# Side-chain changes in a nanobody against a DUF1934 protein

The surface covered by this nanobody lay across the β-strands of a DUF1934 domain-containing protein from Paenisporosarcina. It was rich in aliphatic side chains and tyrosines, with several acidic residues in the adjoining loops. All structures and binding outcomes described here were computed, not measured.

Target sequence: MNTKVKVRLKTTIRQPNEEPEIYELWATGTLIEKDETSYLKYAEVQDDKDVNTTVKMGETEALVLRSGGINMRLPFIKDSEQTGSYDSEYGMLMVTTNTRQMTFEQNEHDGHFVVQYDLDVSGQPVGEYTLEFHYTEGSQ

Starting nanobody: EVQLVESGGGLVQPGRSLTLSCAASGFTFSALIEGWYRQAPGKQRELVAAILIVGTNYADSVKGRFTISRDNAKNSIYLQMNSLRPEDTALYYCAALLILLTPHYWGQGTQVTVSS

Predicted structure:
């Protein structure tokens, strides 16, 4: 089942002894519901290149995939460490997510998915990330 | 708000050297990826050099001639360009990726022209 949605992504980054950095993104996309699993798909333009994002949302497991101008795999398992990748024109980076919190709430018209995790890049701590996806059904 | 400002471009003769600087404000250069790109007229923008968390990456055309570096105290990155060739003529951009799910931040560019 495919539903058109408006998507807001809010990313918060916290590093020791620094003010949080916040980034917000708005996009249009599609909510795909399949076998009791919800997927959020949206496209954006980054650095004049198309990037397609797919988010597998859940309460215990999640996955963020990006392809096109950026190729990225961010796996999340609640209370667990997972290894992903970021492959771009810079070369490939191994990334590690250590997920602290994950919530997913959805009704007929909107959904809210949040994951909070520590990010390591090639074994080096980078910071604490909070990804907040909010999507709302478009009725037209 | 994040800004990147490049400096150090100019007109130089082949075989000479230049150092480009990129100063950041609104964030600290402890981001995931920082780098230099260039775009010659009529060509696509290409990566020149990047600092990753644990290493560096260079375009094949500049390996051995260019060196990227970072000075965290000055919140700046640099590109040392040695043995410059006419093919290095381009508008050079500084870029930073602060987080994995956001776009890169870009500077306005500094022109490097290598000619006799």
């Amino acid at each position: 089942m495919n539903t058109k949605v408006k998507v807001r992504l809010k990313t918060t980054i916290r590093q020791p002894n620094e003010e949080p950095e916040i980034y917000e993104l708005w996009a249009t996309g599609t909510l795909i519901e399949k076998d009791e699993t919800s997927y959020l798909k949206y496209a954006e333009v980054q650095d004049d290149k198309d990037v397609n994002t797919t988010v597998k949302m859940g309460e215990t497991e999640a996955l963020v995939l990006r392809s096109g101008g950026i190729n990225m795999r961010l796996p999340f398992i609640k209370d667990s460490e997972q290894t992903g990748s970021y492959d771009s024109e810079y070369g490939m980076l191994m990334v590690t997510t250590n997920t602290r919190q994950m919530t997913f709430e959805q009704n007929e018209h909107d959904g809210h998915f949040v994951v909070q995790y520590d990010l390591d890049v090639s074994g080096q701590p980078v910071g604490e990330y909070t990804l907040e996806f909010h999507y709302t059904e478009g009725s037209q | 708000e994040v800004q990147l400002v490049e400096s150090g471009g100019g007109l130089v003769q082949p075989g000479r050297s230049l150092t480009l600087s990129c100063a950041a404000s609104g964030f600290t250069f402890s981001a995931l990826i920082e780098g230099w790109y260039r775009q010659a007229p009529g060509k696509q923008r290409e990566l020149v050099a990047a600092i990753l968390i644990v290493g560096t990456n260079y375009a094949d055309s500049v390996k051995g001639r260019f060196t990227i570096s970072r000075d965290n105290a000055k919140n700046s990155i640099y590109l040392q360009m040695n043995s410059l060739r006419p093919e290095d003529t381009a508008l050079y951009y500084c870029a930073a990726l602060l987080i994995l799910l956001t776009p890169h931040y870009w500077g306005q560019g500094t022109q490097v022209t290598v000619s006799s």

Residues are numbered sequentially along each chain, not by an antibody scheme. Every change was made in the binder, and the starting nanobody served as the first running best.

## Round 1: His104 to Glu

Grafting His104 to Glu onto the running best greatly loosened its predicted grip. In CDR3, the histidine had hydrogen-bonded to target Asp47 and Tyr90, whereas the variant could not be placed reliably. A carboxylate beside Asp47 probably brought repulsion while removing a hydrogen-bond donor. His104 stayed.

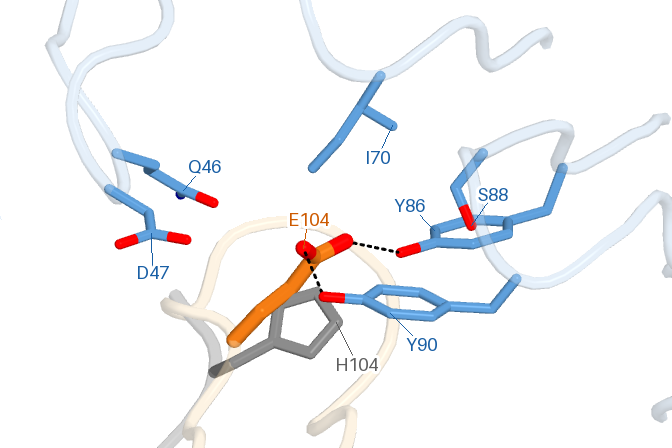
His104 to Glu near target Asp47 and Tyr90, with the old side chain in gray, the new one in orange and target residues in blue. These views use one predicted model apiece and draw its polar contacts as dashes; the text counts only contacts that most of the models share.

## Round 2: Ile33 to Val and Ile53 to Thr

Ile33 to Val with Ile53 to Thr was expected to weaken binding severely. Ile33 in CDR1 had rested against target Tyr86, Tyr90 and Leu93, and Ile53 in CDR2 against target Val121 and Gln124. No dependable binding arrangement emerged for the variant. Loss of nonpolar surface was a plausible cause, but neither change could be blamed individually. Both were dropped.

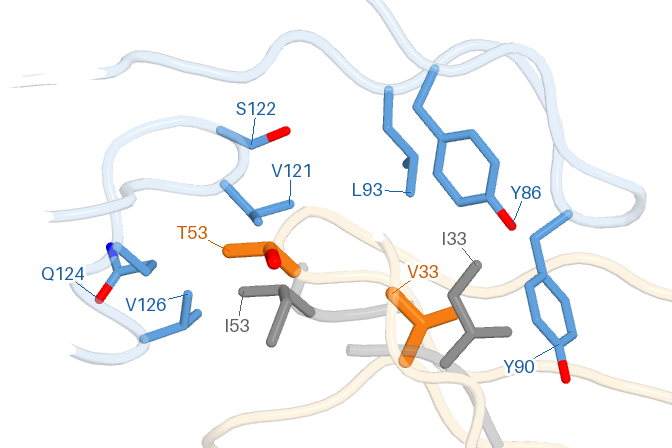
Ile33 to Val and Ile53 to Thr, with target Tyr86, Tyr90, Leu93, Val121 and Gln124.

## Round 3: Phe29 to Thr and Ile99 to Leu

For the variant combining Phe29 to Thr and Ile99 to Leu, predicted binding improved greatly. Phe29 in CDR1 had made no lasting contact, while Thr29 lay against target Ile13, Gln15 and Glu21 and hydrogen-bonded to Glu21 through side chain and backbone. Its binder neighbours joined in, Thr28 bonding to target Glu21 and the Ser30 backbone to target Gln15.

In CDR3, Leu99 kept the contacts with target Thr11, Ile13 and Tyr129 and added Tyr23, although binder Leu101 and Thr102 lost some packing. A small hydroxyl side chain may have let CDR1 settle onto the target, but the changes were not tested separately. Both entered the running best.

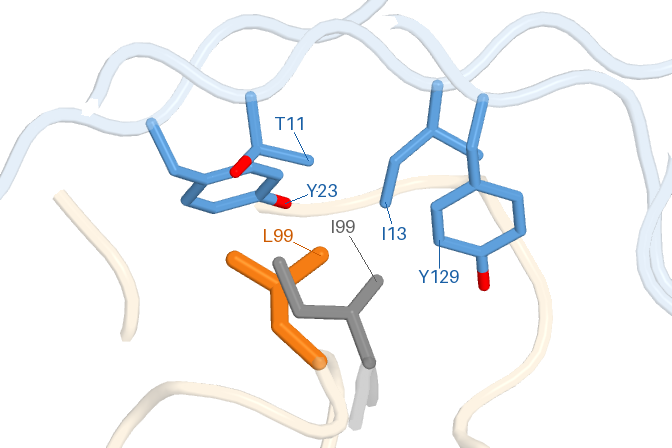
Ile99 to Leu among target Thr11, Ile13, Tyr23 and Tyr129.

## Round 4: Phe27 to His

Introducing Phe27 to His into the running best loosened its modelled grip. Phe27 had only grazed target Glu21 and Tyr23, and histidine grazed Glu21 alone. Some CDR3 packing returned, but binder Thr28 lost hydrogen bonds to target Glu18 and Glu21, and binder Thr29 lost its backbone bond to Glu21. The phenylalanine, which may have supported the shape of CDR1, was kept.

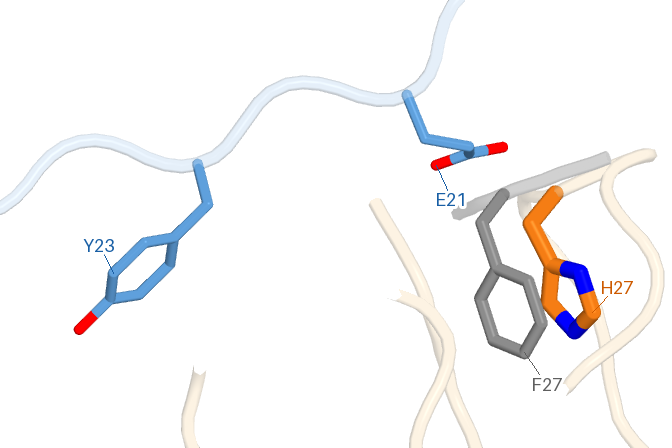
Phe27 to His beside target Glu21 and Tyr23.

## Round 5: Leu100 to Asp

Leu100 to Asp was expected to weaken binding sharply. This CDR3 leucine had nestled among target Met72, Leu74, Tyr86 and Leu119, its backbone bonded to target Arg66. With aspartate, the binder found no convincing position. Stripping water from a charge in such nonpolar surroundings was probably too costly, and the change was discarded.

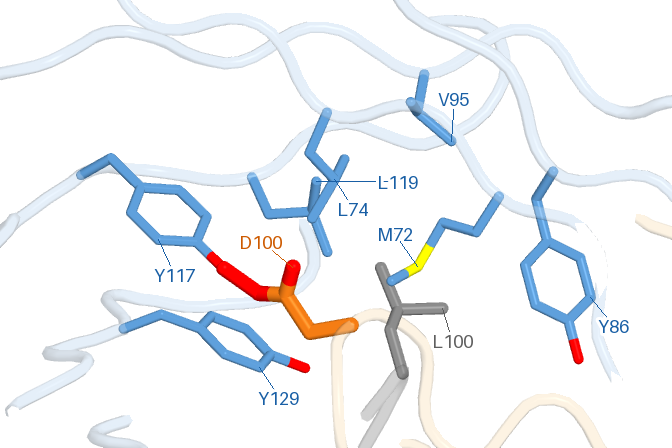
Leu100 to Asp among target Met72, Leu74, Tyr86 and Leu119.

## Round 6: Pro103 to Gln

For the Pro103 to Gln variant, computed binding deteriorated markedly. The CDR3 proline had leaned on target Gln46, which glutamine scarcely reached. The binder shifted and made some new contacts, but its Thr29 no longer packed against target Ile13 and Gln15. Proline restricts the backbone and may have held CDR3 in a suitable shape, so it remained.

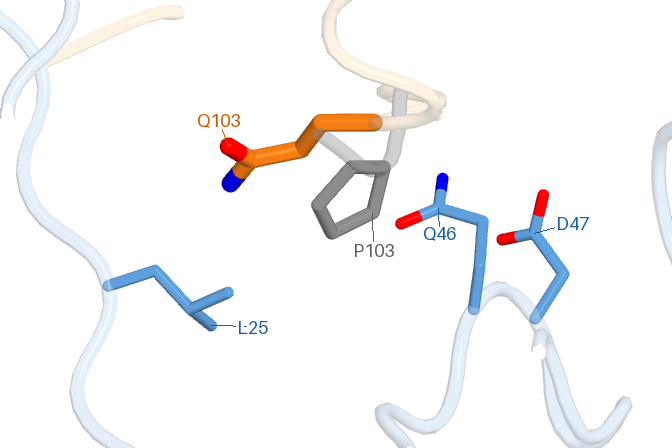
Pro103 to Gln near target Leu25, Gln46 and Asp47.

## Round 7: Pro103 to Arg

Grafting Pro103 to Arg onto the running best also loosened its predicted grip greatly. Arginine preserved the contact with target Gln46, yet CDR1 lost packing on target Ile13 and hydrogen bonds to Glu21 and Gln15. Together, the replacements suggested that proline's rigidity mattered more than its contact. Pro103 was again retained.

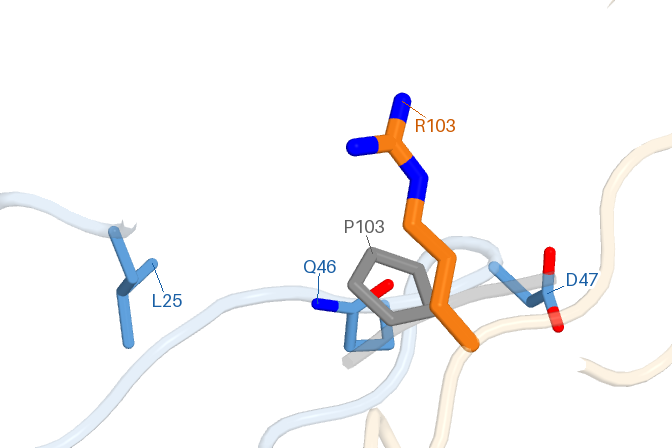
Pro103 to Arg with target Leu25, Gln46 and Asp47.

## Round 8: Phe27 to Lys and Ile33 to Tyr

Phe27 to Lys with Ile33 to Tyr was expected to weaken binding greatly. Lys27 had no stable partner, while Tyr33 lay against target Tyr90 as isoleucine had. Binder Thr28 lost hydrogen bonds to target Glu18 and Glu21, and binder Thr29 left target Ile13. This echoed the CDR1 disturbance of round 4, though the bulkier Tyr33 could also have contributed. Neither change was kept.

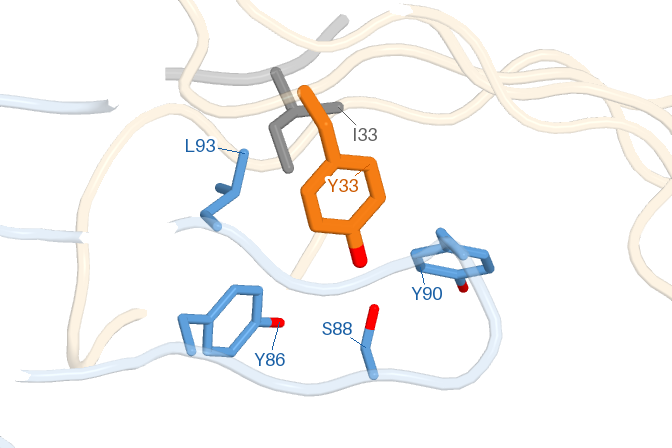
Ile33 to Tyr near target Tyr86, Ser88, Tyr90 and Leu93.

## Round 9: Ser30 to Tyr

For the Ser30 to Tyr variant, predicted binding persisted essentially unchanged. The serine's backbone hydrogen bond to target Gln15 gave way to a bond from tyrosine to the backbone of target Pro125. The exchange appeared roughly even, and the running best kept serine.

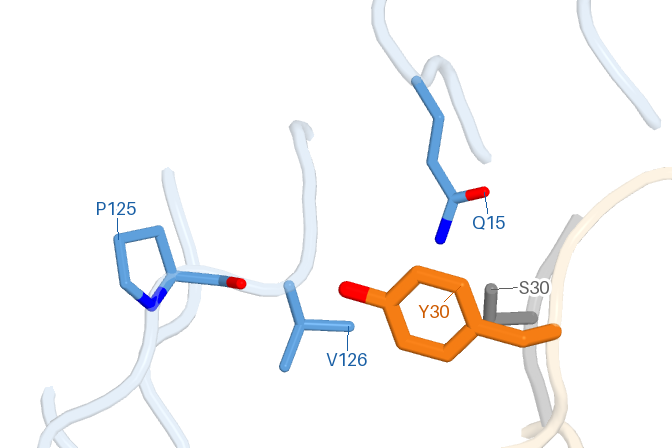
Ser30 to Tyr with target Gln15, Pro125 and Val126.

## Round 10: Leu99 to Lys and Thr102 to His

Adding Leu99 to Lys and Thr102 to His to the running best made its modelled grip much looser. Lysine still met target Thr11, Ile13 and Tyr23 but lost Tyr129. His102 exchanged threonine's contact with target Leu25 for Tyr23, Glu24 and a hydrogen bond to Thr11. Despite added packing elsewhere, binder backbone bonds to target Gln15 and Arg66 disappeared. A partly buried lysine charge was one possible cause, though it was not isolated. Both changes were set aside.

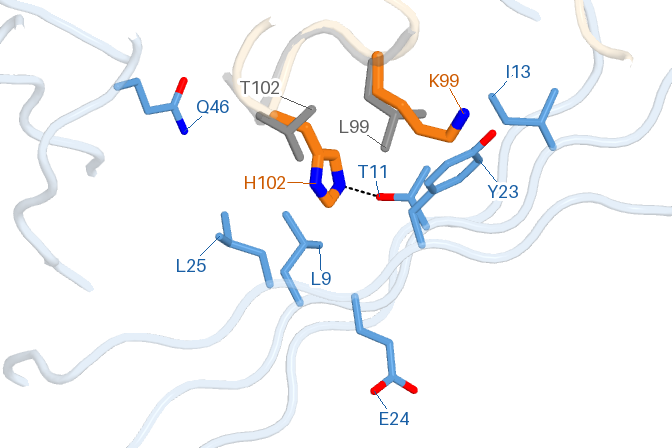
Leu99 to Lys and Thr102 to His near target Thr11, Ile13, Tyr23, Glu24 and Leu25.

## Round 11: Thr29 to Ser

Thr29 to Ser was expected to leave binding about as it was. Serine gave up packing against target Ile13 and Glu21 but still touched Gln15 and preserved the hydrogen bonds to Glu21. The hydroxyl therefore seemed more important than threonine's methyl group. With no clear gain, Thr29 stayed.

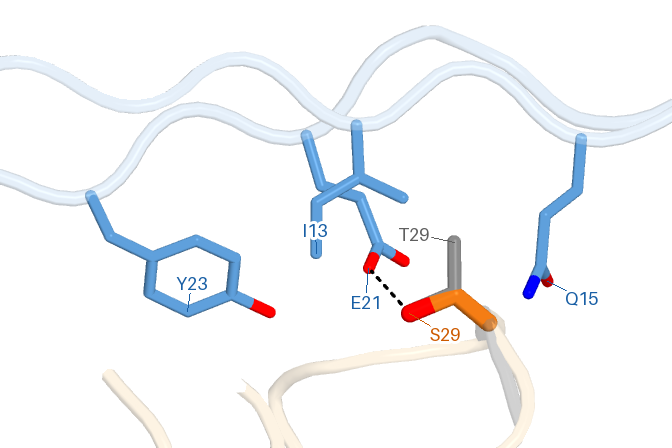
Thr29 to Ser beside target Ile13, Gln15 and Glu21.

## Round 12: Leu32 to Ile

For the Leu32 to Ile variant, computed binding deteriorated. This CDR1 leucine had packed against target Val126, whereas isoleucine only brushed target Leu119, Val121, Val126 and Tyr129. Since the side chains are isomers, branching nearer the backbone probably spoiled the fit. Leucine was retained.

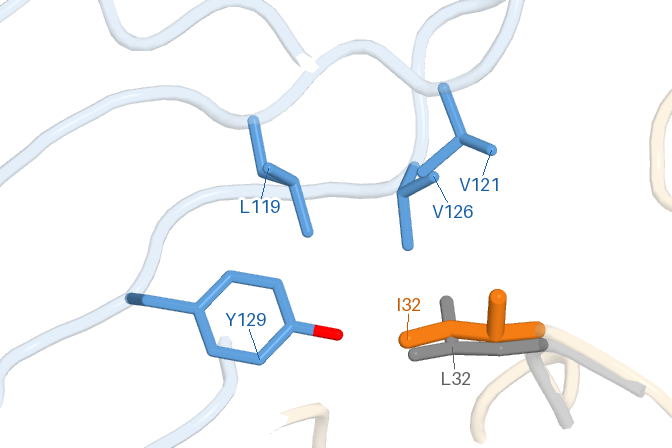
Leu32 to Ile among target Leu119, Val121, Val126 and Tyr129.

## Round 13: Leu101 to Glu

Grafting Leu101 to Glu onto the running best severely loosened its predicted grip. The leucine had contacted target Leu9 and Met72, with backbone bonds to target Gln46 and Arg66. Glutamate kept only the Arg66 bond and touched target Leu131 instead, while binder Leu100 lost target Met72. Even with an arginine nearby, the site seemed too nonpolar for a carboxylate. The change was dropped.

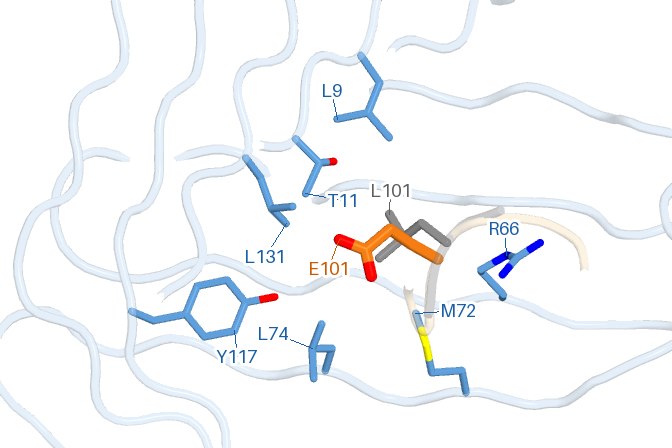
Leu101 to Glu among target Leu9, Arg66, Met72 and Leu131.

## Round 14: Leu97 to Tyr and Leu100 to Arg

Leu97 to Tyr with Leu100 to Arg was expected to weaken binding drastically. Both leucines had touched target Tyr86, with Leu100 also reaching target Met72, Leu74 and Leu119. No trustworthy complex was obtained for the variant. Alongside round 5, this was consistent with position 100 disfavoring either charge, although crowding by Tyr97 could not be excluded. Both leucines stayed.

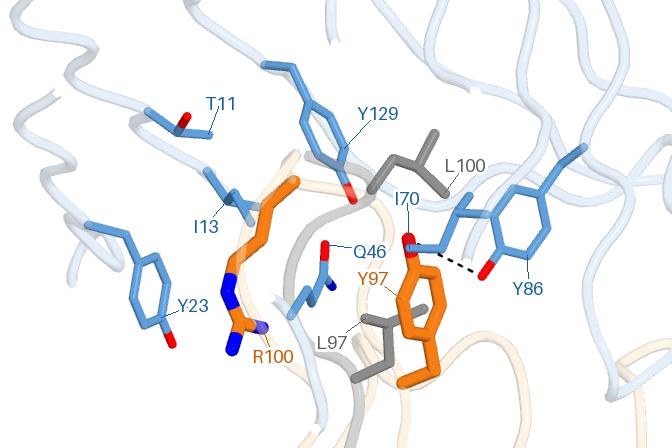
Leu97 to Tyr and Leu100 to Arg, with target Tyr23, Ile70, Tyr86 and Tyr129.

## Round 15: Ile53 to Val

For the Ile53 to Val variant, predicted binding improved. Valine kept the contacts with target Val121 and Gln124 and added Val126, perhaps because the shorter side chain let CDR2 sit closer. The similarly sized threonine of round 2 was more polar, but its companion change prevented a clean comparison. Val53 joined the running best.

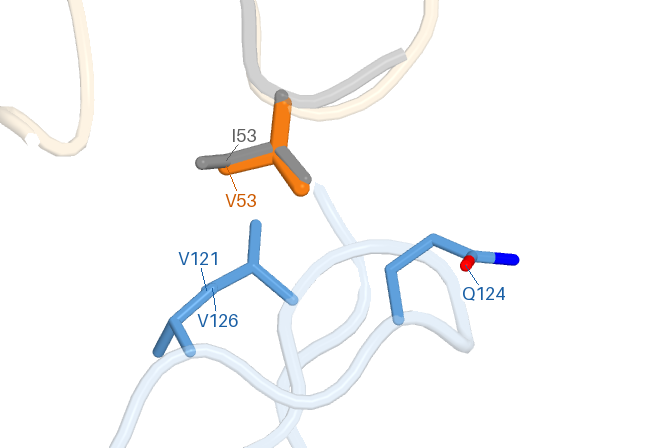
Ile53 to Val against target Val121, Gln124 and Val126.

## The final design and what the target favors

The overall best design carried Phe29 to Thr, Ile53 to Val and Ile99 to Leu. It was predicted to bind far better than the start, with a confidently modelled interface.

Final nanobody: EVQLVESGGGLVQPGRSLTLSCAASGFTTSALIEGWYRQAPGKQRELVAAILVVGTNYADSVKGRFTISRDNAKNSIYLQMNSLRPEDTALYYCAALLLLLTPHYWGQGTQVTVSS

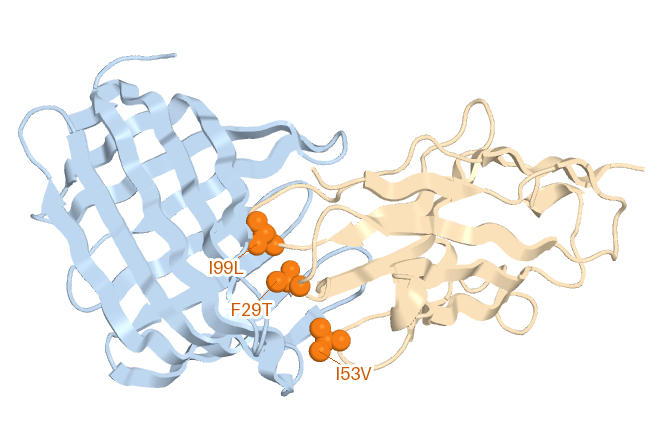
The whole final complex, with the target in pale blue, the binder in pale orange and the changed side chains Thr29, Val53 and Leu99 as orange spheres.

The predictions favored a nonpolar CDR3, with Leu99 against target Ile13, Tyr23 and Tyr129, Leu100 against target Met72, Tyr86 and Leu119, and Leu101 against target Leu9, Val64 and Met72. They also favored proline at binder position 103 and a hydrogen-bonding histidine at 104, facing target Asp47 and Tyr90. Binder Tyr37, Leu47 and Leu52 helped enclose that tyrosine, though they were never varied.

In CDR1, the preferred pattern was phenylalanine at 27, leucine at 32 and a small hydroxyl residue at 29 to bond with target Glu21, while position 30 accepted serine or tyrosine. CDR2 did best with a compact valine at 53. The predictions argued against charges at binder positions 99 to 101, an acid facing target Asp47, and replacing Phe27 or Pro103, which touched little of the target but appeared to shape the binding loops.